A helical minibinder against a ribosomal-protein-alanine N-acetyltransferase

An isoleucine projects from a surface helix of the Flavobacteriaceae ribosomal-protein-alanine N-acetyltransferase, with a leucine nearby and polar residues around it. This patch was the site for a 91-residue minibinder. All structures and outcomes here come from computer prediction, and real binding may differ.

Target sequence: MIFDLQSHTVEAIQEKDAWRVCDFVVSNADRLKRFFPKTLELNLNPTLSEIFVTQKVSEFMTRKEFLFTLKEKENRTIIGLVYLKKIDWQKKSGELAYCIGYQYENKGIISKTVRYIVNWAFNDLGIKKLEIIAHKTNFPSVAVAEKCGFAWQKTLLQHFTPPNEPTLDMELYEKYNERSLNPIKIN

Starting binder: NKEKKVAKKIIKRFKKLIKEFMKILNKKGDSEKGKEFKKILKKFEKEFDKLEDAVDNYDGGDDDDDNFLDKLAEFAKDFDKFEKEFVKFLQ

Co-folded model of the target and the binder:
């Protein structure tokens, strides 16, 4: 599965991506420590990344979790990751999480990617609600949520503990699939 | 099964690496730290043997509690930490 967004591609995780994921994670380790500690620790060397991508491909195929890679077109270098996780198939809900390399921030790349993945989740998976959970000071992630039409709902008290930090409150953003709600509209 | 193939390949890689580390330790003689590393390597070998048996016997059951890839990732993380300490000892 591939989305061609002209400046970059968005691809379902592949087993051949192991060294690319390892390179991305190691090159961006300081940026991942706080909110992606499991992604970091599972990709510290190529062997760990082989295990990681094998699991993520299997989870994608069985619809347990969806990991997408953002890739440069010329060299297919991974520049970012987007997860659709914590899927509840009865409620048709899920959570998006995303990260991008330093050099690619503030260029609209993640916002464009998230918009395509949201549309895919709503149209092809039948998801009715998507969530983004971000710390209030993670301004880039909050900006992505807002640009993609997610609305703030509430603060989740004591929701996430980054390594070597106190447990943090996190901000919940939600977006509904308007088609699944079948809104009745009066002109 | 692709997951089984990958797991067996990686387990074999670790078993080979354990053998090489044991050879290095046997050549360096008997320090207290060297004896400690030998004990840890033997524990890893036992865990990888046990995991390999679980992989060989996996028949596609629905039970997620003992997913062999989750266990393999756990052992691989622990081995990475050990390897860093082992390399420092060799210096």
């Amino acid at each position: 599965m591939i989305f061609d967004l002209q400046s970059h591609t968005v691809e379902a995780i592949q087993e051949k991506d192991a060294w690319r994921v390892c390179d991305f994670v190691v090159s961006n380790a300081d940026r991942l420590k706080r909110f992606f500690p499991k992604t970091l620790e599972l990709n510290l060397n190529p062997t760990l990344s082989e295990i990681f991508v094998t699991q993520k491909v299997s989870e994608f195929m069985t619809r347990k979790e969806f990991l997408f890679t953002l890739k440069e077109k010329e060299n297919r270098t991974i520049i970012g990751l987007v997860y659709l996780k914590k899927i509840d198939w009865q409620k048709k809900s899920g959570e998006l999480a995303y990260c991008i390399g330093y050099q690619y921030e503030n260029k609209g790349i993640i916002s464009k990617t998230v918009r395509y993945i949201v549309n895919w989740a709503f149209n092809d998976l039948g998801i009715k609600k998507l969530e983004i959970i971000a710390h209030k000071t993670n301004f880039p992630s909050v900006a992505v949520a807002e640009k993609c039409g997610f609305a703030w709902q509430k603060t989740l008290l004591q929701h996430f503990t980054p390594p070597n930090e106190p447990t943090l409150d996190m901000e919940l953003y939600e977006k509904y699939n308007e088609r699944s709600l079948n809104p009745i509209k009066i002109n | 099964n692709k997951e089984k193939k990958v797991a067996k390949k990686i387990i074999k890689r670790f078993k080979k690496l354990i053998k090489e580390f044991m050879k290095i330790l046997n050549k360096k003689g008997d320090s207290e730290k060297g004896k400690e590393f030998k004990k840890i390597l033997k524990k890893f070998e036992k865990e990888f043997d046990k995991l390999e048996d679980a992989v060989d016997n996996y028949d596609g059951g629905d039970d997620d509690d003992d997913n062999f890839l989750d266990k393999l990732a756990e052992f691989a993380k622990d081995f990475d930490k050990f390897e860093k300490e082992f390399v420092k000892f060799l210096q």

The binder's first and third helices met over that isoleucine, Ile51 of the target. Each variant was made from, and compared with, the current lead, initially the starting design. All mutations were in the binder.

The first variant changed Lys77 to Val. The lysine, in the third helix, had lain against the target's Glu41 and Leu48 and formed a salt bridge with Glu41. Computed binding went up, and this became the current lead. Valine kept only a packing contact with Glu41. A compact side chain may cost less to immobilize than a flexible lysine, though the contacts alone did not explain the gain.

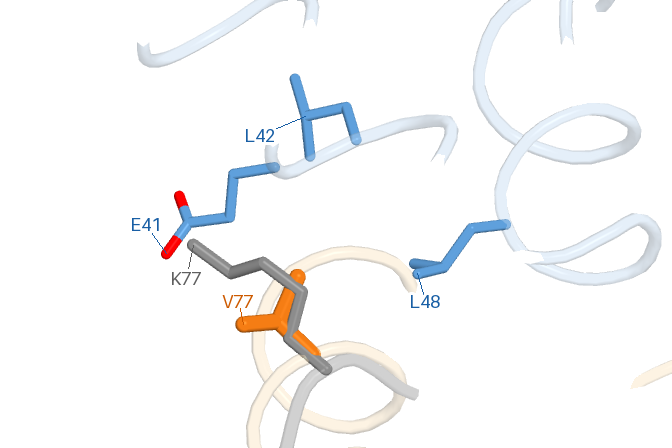
Lys77 to Val near Glu41, Leu42 and Leu48, with the old side chain gray, the new one orange and target residues blue. Only one of the repeated predictions is pictured each time, with dashes for its possible hydrogen bonds; a bond that most other predictions lack is treated as absent in the text.

Lys2 to Asn replaced a first-helix residue that rested on the target's Glu15 and paired with its charge. Computed binding held about level, so the lysine stayed. Asparagine hydrogen-bonded to Glu15, apparently an adequate substitute for the salt bridge.

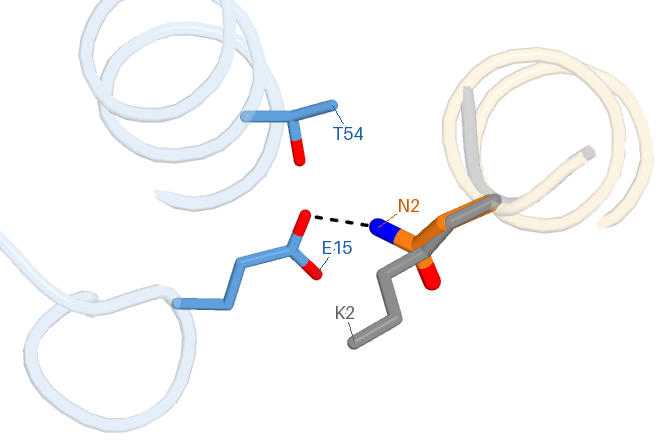
Lys2 to Asn, with the target's Glu15 and Thr54.

Lys9 to Thr was combined with Arg13 to Tyr. Both original residues formed salt bridges with the target's Glu50, and the arginine also hydrogen-bonded to Thr47. Computed binding fell sharply. Thr9 found no lasting contact and Tyr13 only grazed Thr47, although the binder's Ile10 now reached Glu50. Leaving that carboxylate without its positive partners was a likely cost.

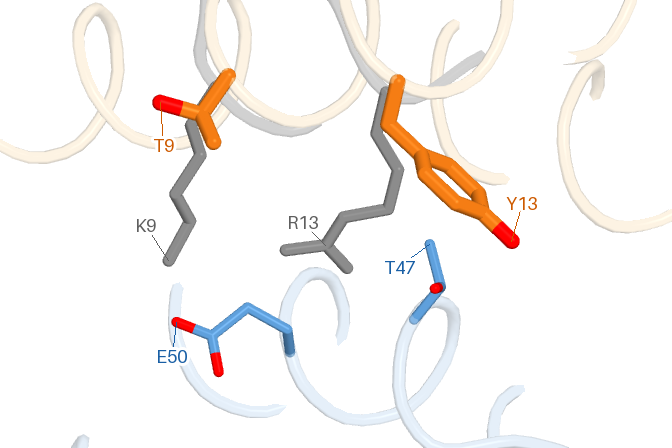
Arg13 to Tyr and Lys9 to Thr, with the target's Thr47 and Glu50.

Next came Ile10 to Asn with Val77 to Asn, at positions touching the target's Ile51 and Glu41, respectively. The pair sent computed binding far down, and the binder could no longer be placed reliably. A polar amide is a poor cover for Ile51, which offered one explanation, but either mutation could have contributed.

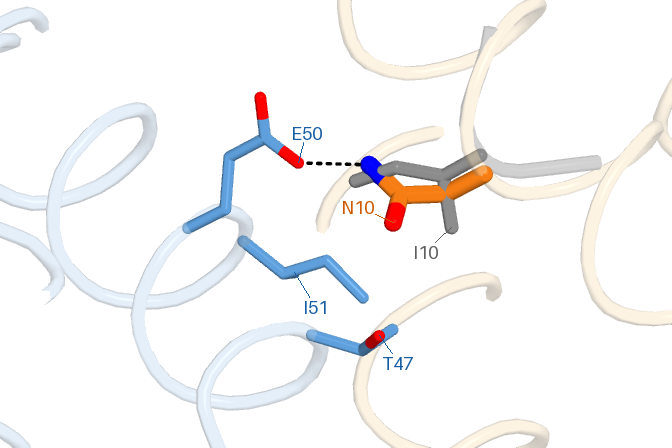
Ile10 to Asn, with the target's Thr47, Glu50 and Ile51.

Leu69 to Gln and Ala76 to Pro both altered the third helix. In the current lead, the leucine lay against the target's Thr54 and Gln55, and the alanine against Leu48. A large drop in computed binding followed, with no dependable bound arrangement. Proline lacks the backbone NH that a helix needs and may have distorted it, while glutamine made a nonpolar contact polar.

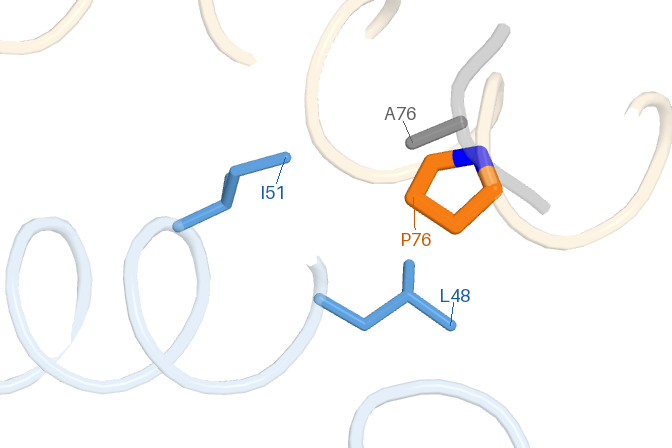
Ala76 to Pro, overlaid on the earlier design's pose, with the target's Leu48 and Ile51.

Another variant paired Leu69 to Glu, at the same Thr54 and Gln55 contact, with Ala73 to Arg. The alanine had lightly brushed the target's Leu42, Leu48, Ile51 and Gln55. Computed binding went down steeply, and the binder's placement became uncertain. The arginine may have been too large for that enclosed space, and both new charges would be costly to bury.

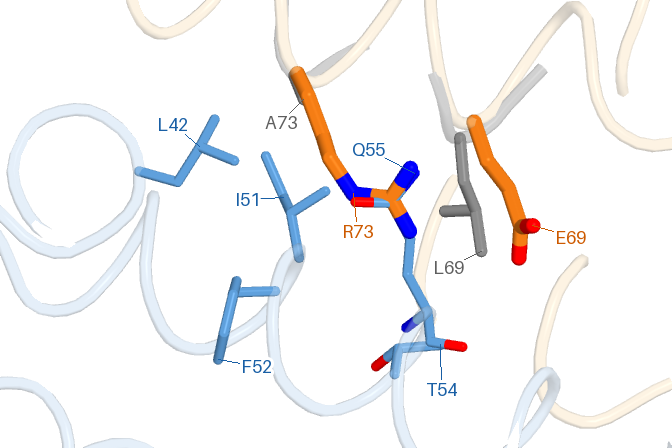
Ala73 to Arg and Leu69 to Glu, overlaid on the earlier design's pose, with the target's Leu42, Ile51, Phe52, Thr54 and Gln55.

Leu69 to His was tried with Lys84 to Ile, whose lysine had only skimmed the target's Leu44. Computed binding was far lower, again without a trustworthy complex. Since Lys84 made so little contact, the more plausible cause was the exchange of leucine for a polar ring beside Thr54 and Gln55.

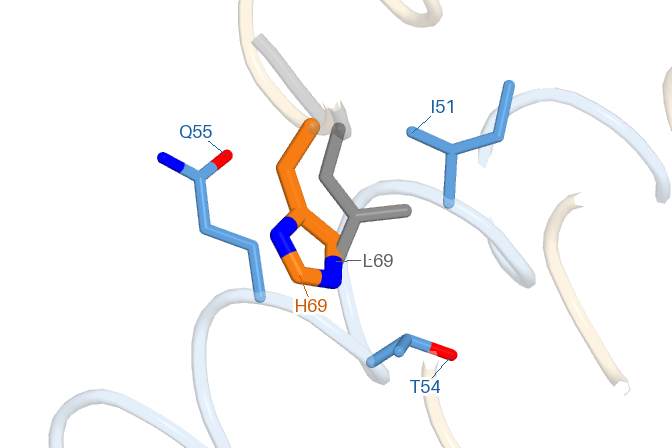
Leu69 to His, with the target's Ile51, Thr54 and Gln55.

Lys81 to Arg changed a third-helix residue that, in the current lead, formed a salt bridge with the target's Glu41. There was little change in computed binding, and the mutation was not kept. Arginine made only glancing contact with Glu41, suggesting that this ion pair contributed little.

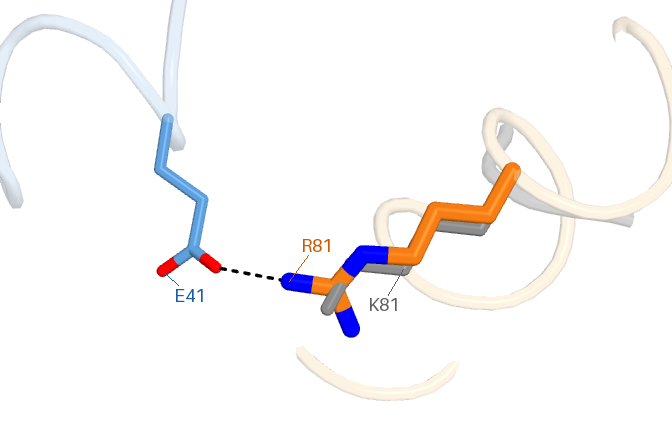
Lys81 to Arg, with the target's Glu41.

Phe14 to Glu was then joined to Leu69 to Gln. The phenylalanine, in the first helix, had rested on the target's Thr47, and the leucine on Thr54 and Gln55. Computed binding dropped heavily, and no reliable binding position emerged. Both mutations removed nonpolar surface. Every polar replacement of Leu69 had accompanied a large loss, which pointed to a need for hydrophobicity there, although none was tested alone.

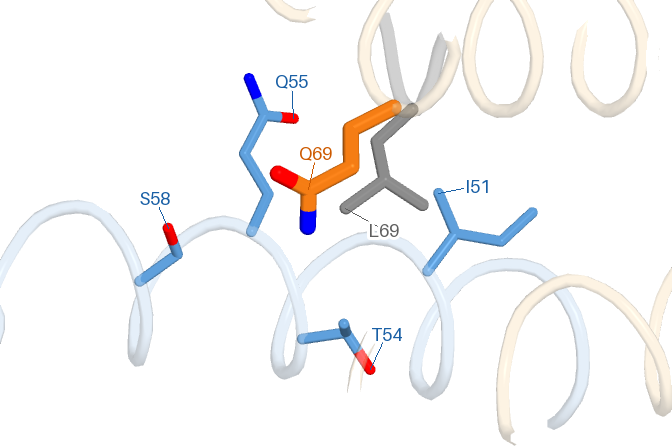
Leu69 to Gln, with the target's Ile51, Thr54, Gln55 and Ser58.

Glu3 to Tyr and Phe14 to Thr replaced a hydrogen-bond partner of the target's Ser58 and the ring over Thr47. Together they lowered computed binding greatly. Tyr3 lay against Thr54 and Ser58 without the hydrogen bond, and Thr14 had no persistent contact. The binder's Ala76 also gave way to Asp80 at the target's Leu48. The lost hydrogen bond, the lost bulk or this shift could each have mattered.

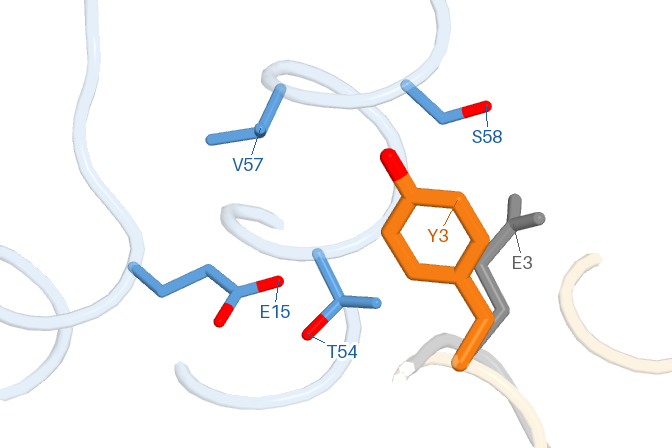
Glu3 to Tyr, with the target's Glu15, Thr54, Val57 and Ser58.

Phe14 to Leu altered the Thr47 contact by itself. Computed binding was essentially unchanged, and the lead kept its phenylalanine. Leucine scarcely reached Thr47, so close contact by an aromatic ring seemed dispensable. Alongside the glutamate and threonine variants, this hinted that a sizeable hydrophobic residue was enough.

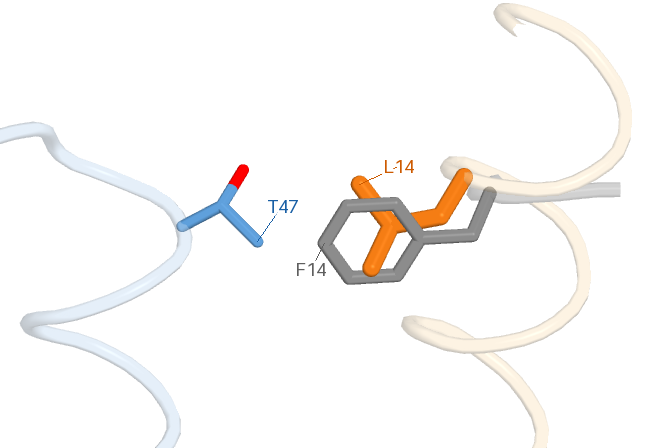
Phe14 to Leu, with the target's Thr47.

Leu72 to Val shortened a third-helix side chain that sat against the target's Ile51. This single mutation took computed binding far down. Valine made only faint contact with Ile51, so leucine's reach probably mattered as much as its nonpolar character. Valine's weaker preference for helices may have added to the cost.

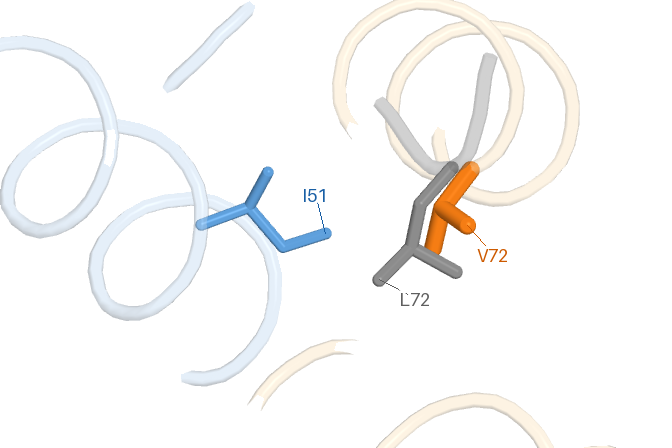
Leu72 to Val, with the target's Ile51.

Lys2 to Arg came with Asp80 to His. The lysine had engaged the target's Glu15, and the aspartate, in the third helix, had hydrogen-bonded to Asn45. Computed binding rose, and the variant became the current lead. Arg2 kept the Glu15 salt bridge, lay along Val57, and hydrogen-bonded to Ser58 and the backbone of Thr54. His80 kept the Asn45 hydrogen bond and added packing against Leu44. Each seemed to extend the interface while preserving a polar interaction, but neither could be credited separately.

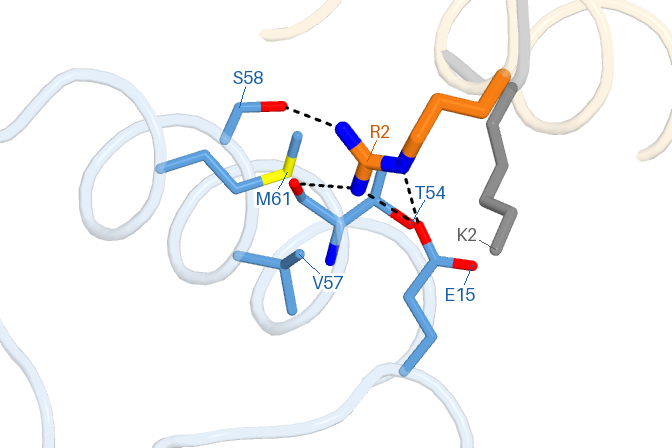
Lys2 to Arg, with the target's Glu15, Thr54, Val57, Ser58 and Met61.

Ala76 to Val enlarged the residue facing the target's Leu48. Down went computed binding, by a wide margin. Valine still touched Leu48, and the binder's Leu69 gained contact with Ile51, but His80 lost Leu44. The branched side chain may have nudged the helix out of its close fit.

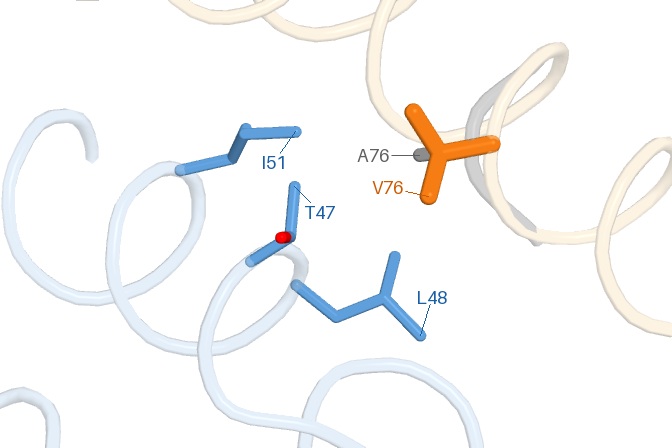
Ala76 to Val, with the target's Thr47, Leu48 and Ile51.

Glu3 to Phe was combined with Ala76 to Val, changing the contacts with the target's Ser58 and Leu48. Computed binding ended far below that of the current lead. Phe3 lay against Thr54 and Ser58, Val76 against Thr47 and Leu48, and Ala73 against Ile51. Arg2 leaned onto Glu15 but lost Val57 and its hydrogen bond to Ser58. Because Val76 alone had caused a large loss, the phenylalanine's own effect remained unclear.

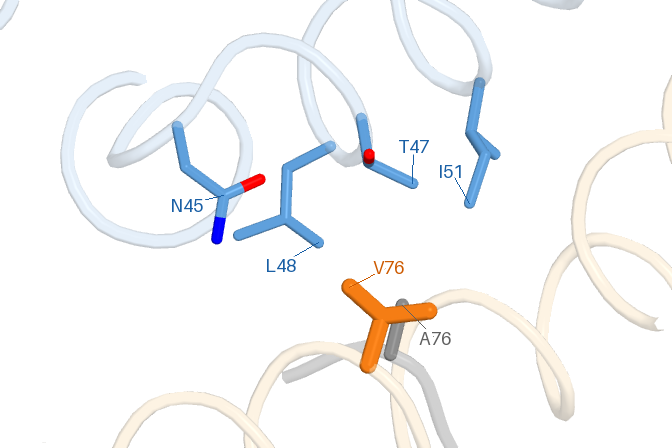
Ala76 to Val, with the target's Asn45, Thr47, Leu48 and Ile51.

The best design overall carried Lys2 to Arg, Lys77 to Val and Asp80 to His. Its computed binding was far above that of the start, and its interface was predicted with confidence.

Final binder: NREKKVAKKIIKRFKKLIKEFMKILNKKGDSEKGKEFKKILKKFEKEFDKLEDAVDNYDGGDDDDDNFLDKLAEFAVDFHKFEKEFVKFLQ

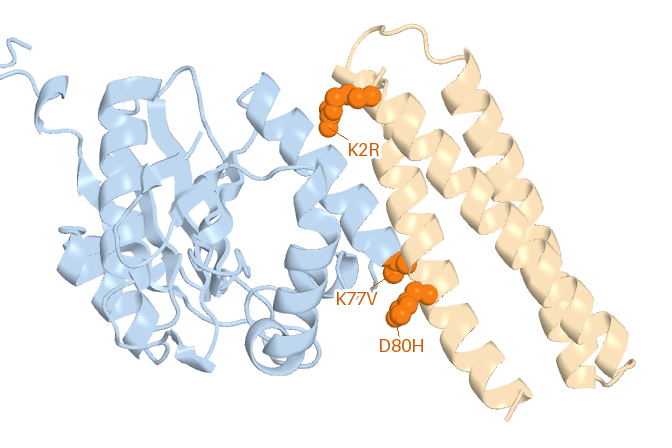
The final complex, with the target pale blue, the binder pale orange and the side chains that differ from the start as orange spheres.

The predictions favored a closely fitted nonpolar center, with the binder's Ile10 and Leu72 on the target's Ile51, Leu69 by Gln55, a small Ala76 against Leu48, and phenylalanine or leucine at position 14. Around it, they favored Lys9 and Arg13 for the target's Glu50, a compact Val77 by Glu41, and the combination of Arg2 near Glu15 with His80 at Leu44 and Asn45. The clearest changes to avoid were shortening Leu72 and enlarging Ala76 to valine. Paired mutations also argued, less directly, against polar residues at binder positions 10, 14 and 69, a bulky charge at 73, proline in the third helix, and aromatic replacements for the Glu3 that hydrogen-bonded to the target's Ser58.